Redesigning a minibinder for an EVE domain protein

The surface this binder covers, on an EVE domain-containing protein from Thermotogae, has a mixed chemistry. Loops rich in arginine and lysine lie beside a helix that offers threonine, leucine and phenylalanine, and a cluster of aromatic side chains completes the site. The binder is an 86-residue miniprotein that meets this surface with both helices and loops.

The target sequence is: MRIAKSRSWEAFRTGREHGVWGCNRKRYGNWKPGERLVFFIENNGVAICEITGEQFESDEIIWEDNLFPNRIKFSCSNVLEGKSGAELQASIKKILREGYGPTYGTLILFGTEIPEELEKKIEELI

The starting binder is: QLDINLDDLSYVVNMVMNNPKLRDKLRKQNPEAFEIFKKMYAAAKKGKLGEFSDKEILLVLHAIVKVAAEEGLMYLLFNGPGYPNQ

This is the structural model for those sequences.
Amino acid sequence: MRIAKSRSWEAFRTGREHGVWGCNRKRYGNWKPGERLVFFIENNGVAICEITGEQFESDEIIWEDNLFPNRIKFSCSNVLEGKSGAELQASIKKILREGYGPTYGTLILFGTEIPEELEKKIEELI
Amino acid sequence: QLDINLDDLSYVVNMVMNNPKLRDKLRKQNPEAFEIFKKMYAAAKKGKLGEFSDKEILLVLHAIVKVAAEEGLMYLLFNGPGYPNQ
Repeated sequence: MRIAKSRSWEAFRTGREHGVWGCNRKRYGNWKPGERLVFFIENNGVAICEITGEQFESDEIIWEDNLFPNRIKFSCSNVLEGKSGAELQASIKKILREGYGPTYGTLILFGTEIPEELEKKIEELI
Repeated sequence: QLDINLDDLSYVVNMVMNNPKLRDKLRKQNPEAFEIFKKMYAAAKKGKLGEFSDKEILLVLHAIVKVAAEEGLMYLLFNGPGYPNQ
């Protein structure tokens, strides 16, 4: 399981329409097809997704503010917003904070695999 | 066990060393992490980041993330779509 973050619903929807997410860093370099991908979108969204391809480089313009040439393919089975999205995001963050610690944002920023014990707890919620 | 891309790690270590706010606060707040971070910076220049243990890398990364959050500099670590320029 990997966790990604979008601080903008617009950027998430744009990426989802193209079936890709992006970075200016090689964050996704070790991600594999078939892994669960959970998005946190702003403070009120959760997307339940799957990685569908390995990291690749692209010069296709997708987002207005930057190229983000290091790409990962994904598809989502469920996108929760509003109250249910906010509640699920908070519950997942609680699992991460209690099991990993206050620095769980490190897992997101560096694209590292969620510890197996925490992944199992998160999978029960989603 | 730590599944991190070493080229990505090299970029982040370089960025933090070249940012006085992050570097100087890291040194003051976590001297142990800072000593390992300095060794990682030197090793990154030689392509030798793979010689560090997962524990050493995580100690440094946790300290970096904490300092960046406290300084309002998380945007320097995010580098992806949907992060408003702050």

None of these binders has been made or assayed, so every structure and binding effect is a prediction. A script picks the changes, and each candidate is built on and compared with the incumbent, the best design so far.

The first candidate, Leu61Phe/Gly82Ala, is predicted to impair binding severely. In the incumbent, Leu61 in the binder's fourth helix rests against the target's Phe110, while Gly82, in a loop, forms backbone hydrogen bonds with the target's Arg7 and Ser8. The candidate has no reliable bound structure. An added methyl group could crowd that close backbone pairing, but the larger ring at position 61 could also be responsible.

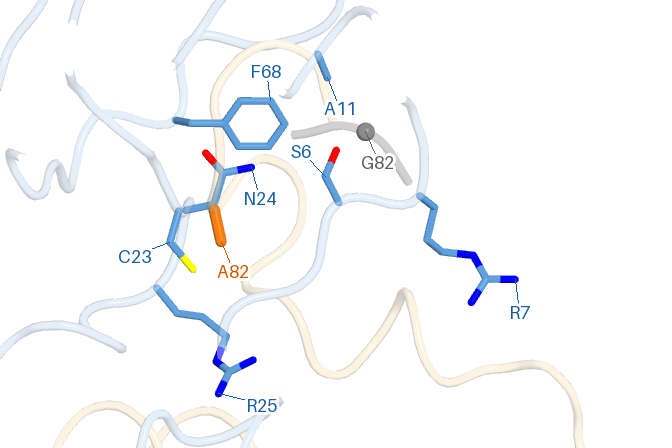
Gly82Ala overlaid on the earlier design's pose near target Ser6, Arg7 and Asn24, with the old residue in gray, the new in orange and the target's residues in blue. Here and below, any dashes link polar atoms that lie close in one sampled model; only those that persist from model to model count as bonds in the text.

Leu61Phe/Leu77Gln is strongly disfavored by the calculation, which cannot place it on the target with confidence. Leu77, in the binder's fifth helix, normally touches the target's Leu109 and hydrogen-bonds through its backbone to target Arg25 and Arg27. Glutamine puts a polar group at that greasy contact. Phe61 appears in both failures so far, although never alone.

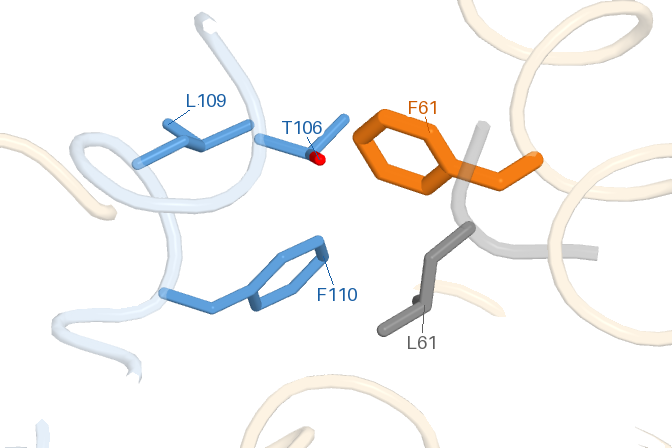
Leu61Phe beside the target's Thr106, Leu109 and Phe110.

Asp3Lys/Tyr83Trp is expected to reduce affinity. Asp3, in the binder's opening loop, makes a salt bridge with the target's Arg2 and a hydrogen bond with its Asn30, despite sitting near the like-charged target Glu113. Lysine pairs with Glu113 instead, while Trp83 leans on target Arg7 as tyrosine did. The binder's Ile4 also loses its backbone bond to Asn30. Relieving the repulsion may not be worth these losses.

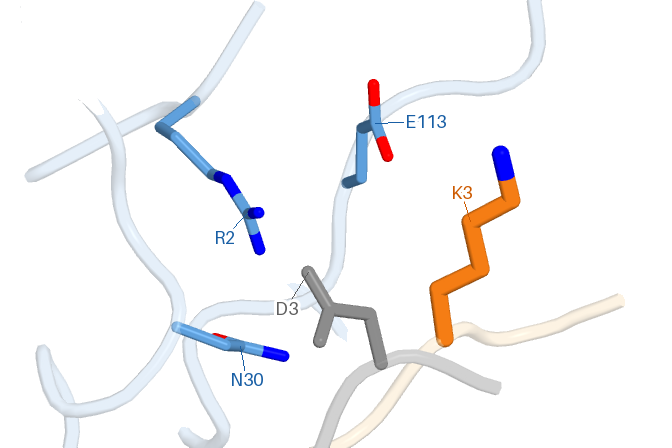
Asp3Lys among the target's Arg2, Asn30 and Glu113.

Next comes Ile4Asn/Pro81Val, predicted to be very harmful. Both original residues are hydrophobic contacts in binder loops: Ile4 lies against the target's Phe110 and Thr112, and Pro81 nestles among its Trp21, Gly22, Trp63 and Phe68. No dependable pose emerges. Plausibly asparagine is too polar for the first site, or valine lacks the compact, rigid ring that suits the second.

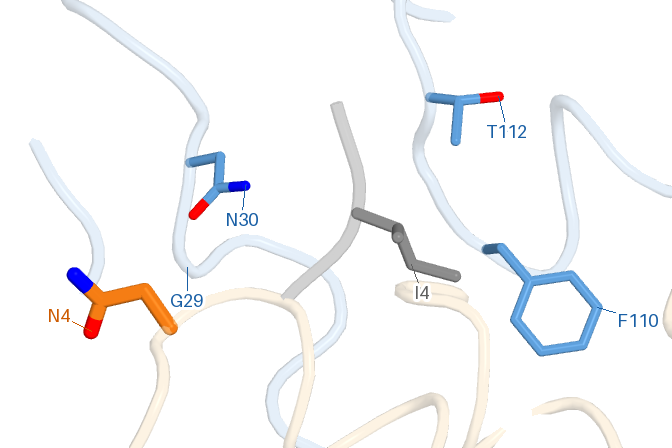
Ile4Asn superimposed on the earlier pose, with target Asn30, Phe110 and Thr112.

Leu61Tyr/His62Tyr is predicted to diminish binding. Tyr61 reaches the target's Leu109 as well as Phe110. However, His62 had hydrogen-bonded to target Tyr100 and touched Thr103 and Thr106, and Tyr62 retains only Thr103. The binder's Val12 and Val65 also lose hydrophobic contacts, suggesting that two bulky rings fit poorly against the target's helix.

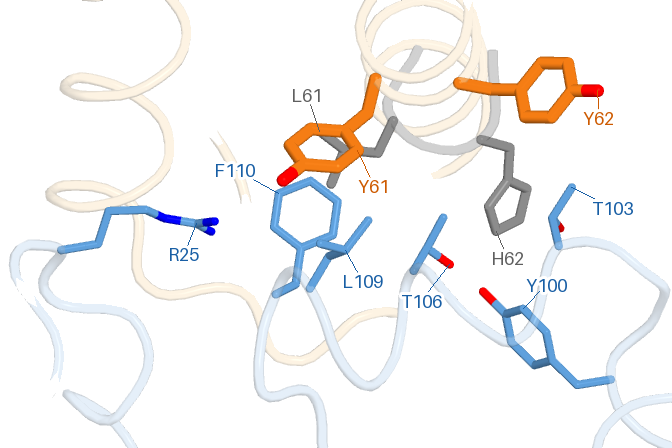
Leu61Tyr and His62Tyr with the target's Tyr100, Thr103, Thr106, Leu109 and Phe110.

With Leu77Trp/Pro81Asp, the calculation expects a large drop in affinity and finds no convincing way to seat the binder. Tryptophan needs much more room than leucine beside the target's Leu109, and aspartate brings a charge to the spot where proline met aromatic rings. Either could account for the result.

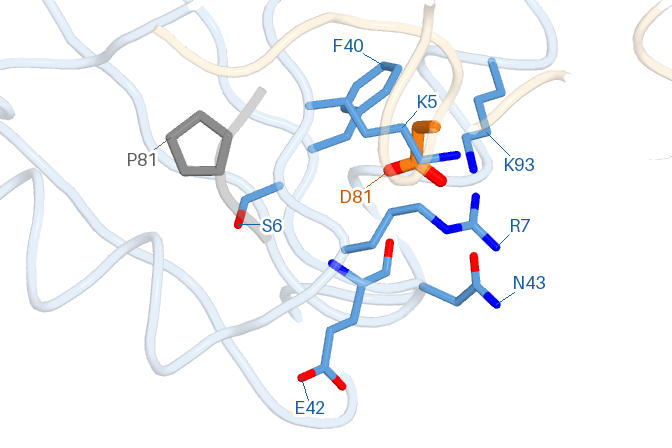
Pro81Asp laid onto the earlier pose, with target Lys5, Arg7, Phe40 and Glu42.

Leu61Met/Leu77Ile is disfavored by the calculation. Met61 keeps the target's Phe110 and adds Thr106, while Ile77 keeps target Leu109 and Arg25 but loses the backbone bond to Arg27. The binder's Val65 and Met74 both lose touch with Leu109. Since both replacements are hydrophobic, shape seems to matter here as well as greasiness.

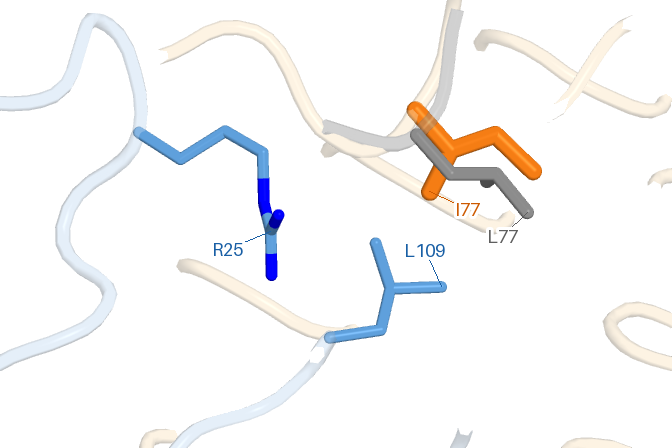
Leu77Ile next to the target's Arg25 and Leu109.

The pair Asp3Tyr/Tyr83His is expected to reduce affinity sharply. Tyr3 still touches the target's Asn30, but gives up the hydrogen bond to it and the salt bridge with target Arg2. His83 preserves the contact with target Arg7. The lost polar bonds are a likely cause, though position 83 has again changed alongside position 3.

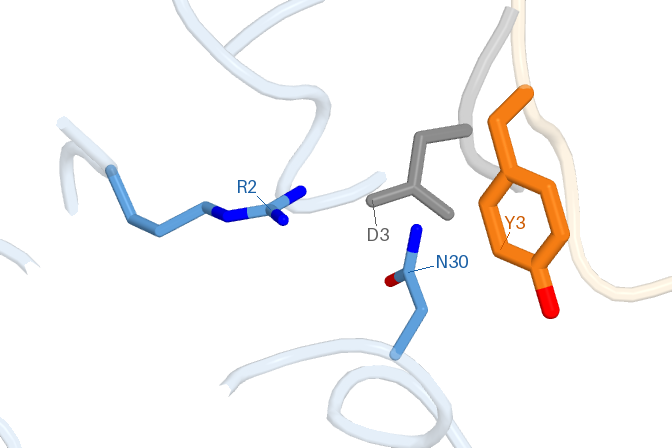
Asp3Tyr with the target's Arg2 and Asn30.

Met74Arg/Phe78Leu, both in the fifth helix, is predicted to be harmful. Both positions stay in contact with the target's Leu109. Leu78, however, loses the ring's contact with target Lys5, and Arg74 puts a positive charge near that same lysine. An already basic surface probably offers a poor home for another arginine.

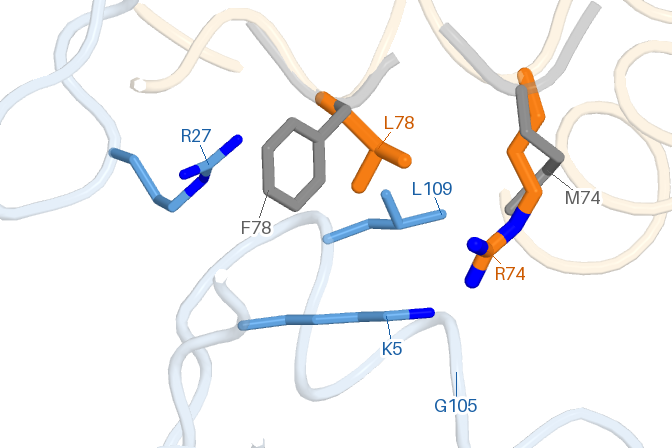
Met74Arg and Phe78Leu near the target's Lys5, Arg27 and Leu109.

His62Asn/Phe78Glu is predicted to improve binding. Glu78 gives up phenylalanine's contact with the target's Lys5 and gains a salt bridge with its Arg7, while keeping the backbone bond to Arg27 and the contact with Leu109. Asn62 trades a hydrogen bond to target Tyr100 for one to Thr106. An acid facing basic loops is an appealing explanation, but either change may contribute. Both are carried into the new incumbent.

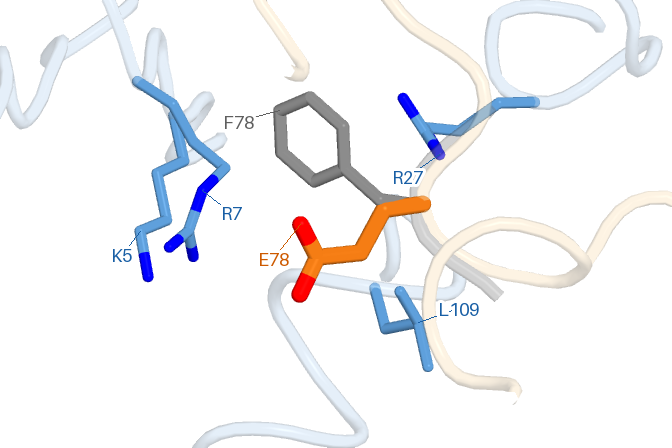
Phe78Glu among the target's Lys5, Arg7, Arg27 and Leu109.

The calculation favors Asn79Gly/Gly80Ser, in the loop after the fifth helix. Gly79 sheds asparagine's other contacts with the target's Asn24 but preserves their backbone pairing. Ser80 grazes more of the target than glycine did, including Trp21 and Cys23, without any firm contact. The contacts do not readily explain the gain, and moving the flexible glycine may simply ease the loop's shape. This candidate becomes the incumbent.

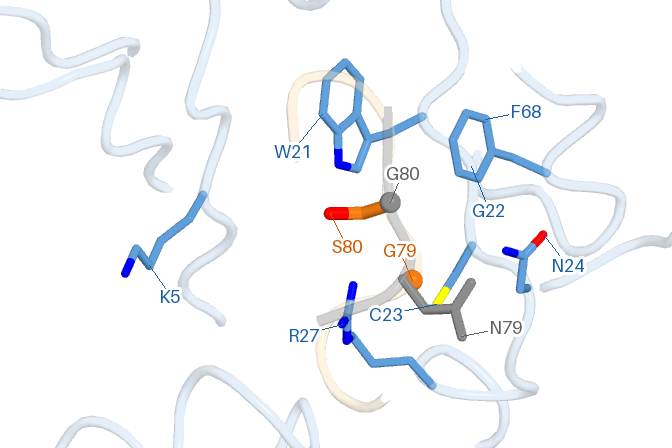
Asn79Gly and Gly80Ser with target Trp21, Gly22, Cys23, Asn24 and Phe68.

Tyr11Gln/Ser80Gly is predicted to be harmless, leaving binding about the same. In the binder's first helix, Tyr11 lies against the target's Arg25, whereas Gln11 touches its Lys26 and hydrogen-bonds to that residue's backbone. Gly80 only brushes the target, as serine did. The two effects may be small or may cancel, and the incumbent stays.

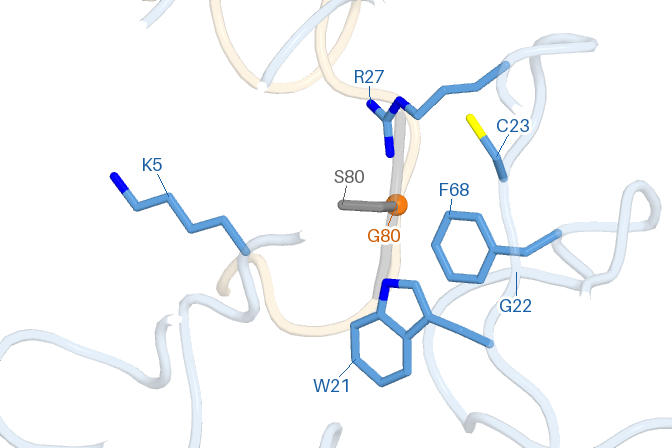
Ser80Gly near the target's Trp21, Gly22, Cys23 and Phe68.

Asp7Asn/Leu77Lys is predicted to diminish binding greatly, and it yields no trustworthy pose. Asp7 only skims the target's Lys26, though neutralizing it may weaken attraction to the basic loops. Lys77 replaces a hydrophobic partner of target Leu109 with a positive charge near Arg25, which looks like the larger liability.

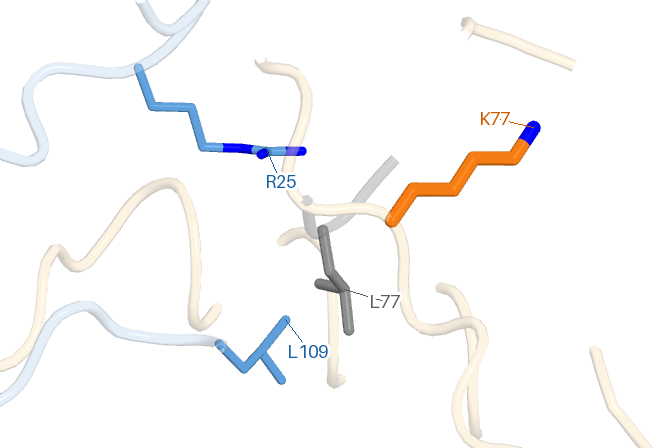
Leu77Lys beside the target's Arg25 and Leu109.

Tyr11Glu/Leu77Tyr is heavily disfavored by the calculation. Glu11 loses tyrosine's contact with the target's Arg25 and forms no salt bridge in return, so an acid near basic residues does not automatically find a partner. Tyr77 still touches target Leu109 and makes backbone bonds to both Arg25 and Arg27. These contacts leave the size of the loss unexplained.

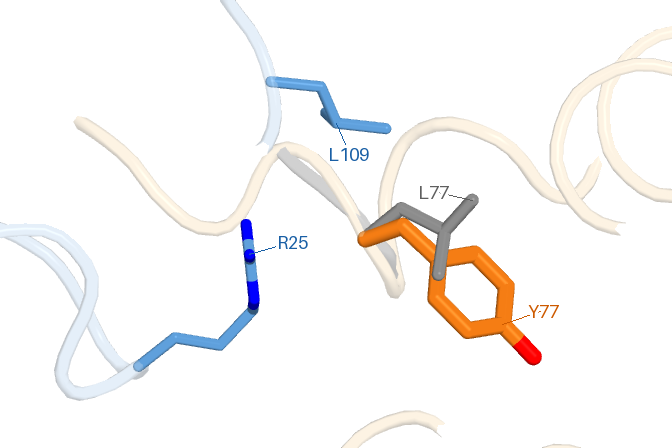
Leu77Tyr with the target's Arg25 and Leu109.

Tyr11Gln/Val12Thr is expected to enhance affinity. Gln11 stays against the target's Arg25 and bonds to the backbone of its Lys26. Threonine, similar to valine in shape, preserves the contact with target Phe110 and has a hydroxyl that can supply the new hydrogen bond to Arg25. The binder's Asn5 also gains a bond to target Asn30. The earlier neutral result with Gln11 points toward Thr12, but that candidate also changed position 80. Both changes join the incumbent.

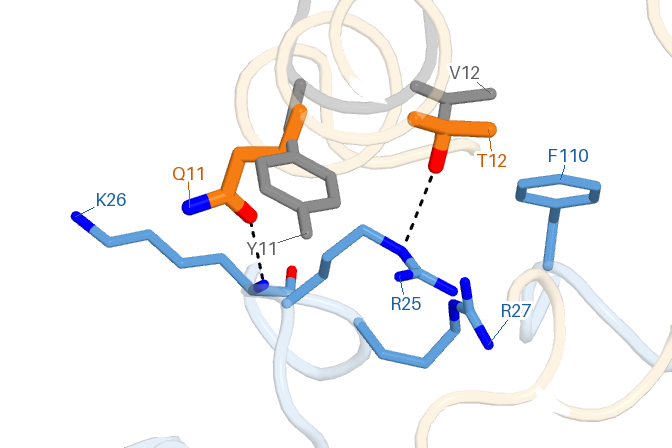
Tyr11Gln and Val12Thr with the target's Arg25, Lys26, Arg27 and Phe110.

Asn5Asp/Glu78Lys is predicted to impair binding badly, leaving no reliable model of the complex. Asn5 had touched the target's Gly29 and bonded to its Asn30, and an aspartate side chain cannot donate a hydrogen bond as an amide can. Lys78 reverses the charge that paired with target Arg7, probably turning attraction into repulsion.

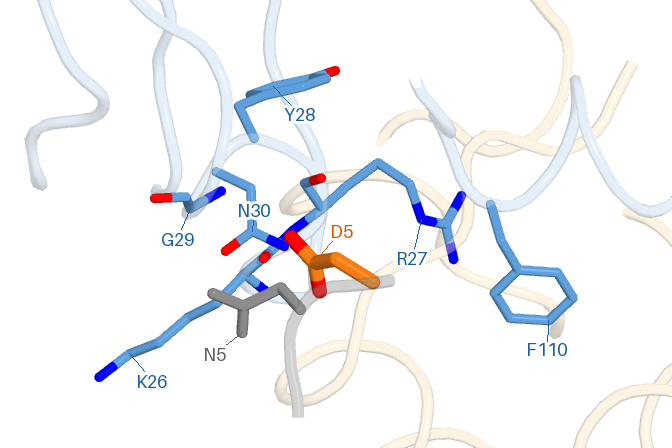
Asn5Asp overlaid on the earlier pose, near target Arg27, Gly29 and Asn30.

Asp3Gln/Asp8Gln is expected to reduce affinity. Gln3 loses the salt bridge to the target's Arg2 and hardly reaches the surface. In the first helix, Gln8 hydrogen-bonds to target Arg27 and the backbone of Phe110, but forfeits aspartate's salt bridges with Arg25 and Arg27. The binder's Thr12 also loses its bond to Arg25. Neutral hydrogen bonds apparently do not make up for the charge pairs.

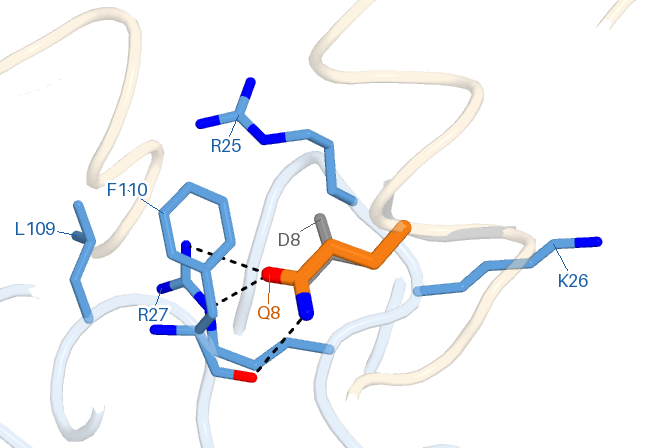
Asp8Gln among the target's Arg25, Lys26, Arg27 and Phe110.

The best design overall therefore carries Tyr11Gln/Val12Thr/His62Asn/Phe78Glu/Asn79Gly/Gly80Ser. It is predicted to bind far better than the starting design, and its interface is modelled with confidence.

Its sequence is: QLDINLDDLSQTVNMVMNNPKLRDKLRKQNPEAFEIFKKMYAAAKKGKLGEFSDKEILLVLNAIVKVAAEEGLMYLLEGSPGYPNQ

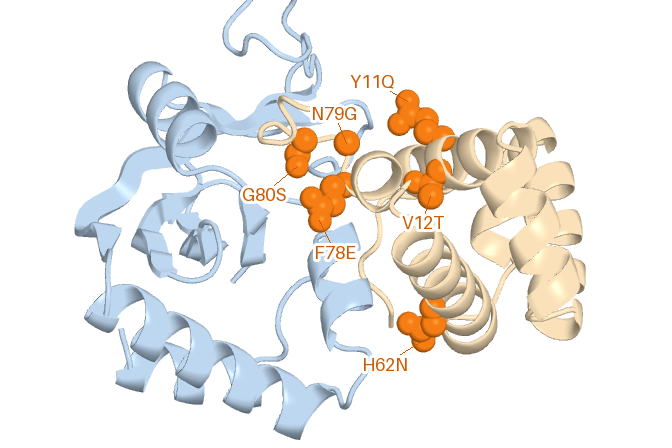
The whole final complex, with the target in pale blue, the binder in pale orange and the side chains that differ from the start as orange spheres.

The predictions favor a binder that meets this target's arginines with well-placed acids: Asp3 for target Arg2, Asp8 for target Arg25 and Arg27, and Glu78 for target Arg7. Around them, they favor modestly sized hydrogen-bonding side chains, namely the binder's Asn5, Gln11, Thr12 and Asn62.

The favored hydrophobic contacts are aliphatic and close-fitting, with the binder's Ile4 and Leu61 on target Phe110, Leu77 on target Leu109, and Pro81 in the target's aromatic cluster. In the loop around that proline, the preferred design has Gly79 pairing with the backbone of target Asn24, small residues at positions 80 and 82, and Tyr83 against target Arg7.

The calculation disfavors candidates that remove the paired acids, add positive charge along the fifth helix, or replace Ile4, Leu61, Leu77 or Pro81. For the two leucines, that holds even for similar hydrophobic residues. Because the changes come in pairs, each single-position preference is an inference, but together they point to acids for the basic loops, snug aliphatic side chains for the hydrophobic patches, and an uncrowded loop that can pair with the target's backbone.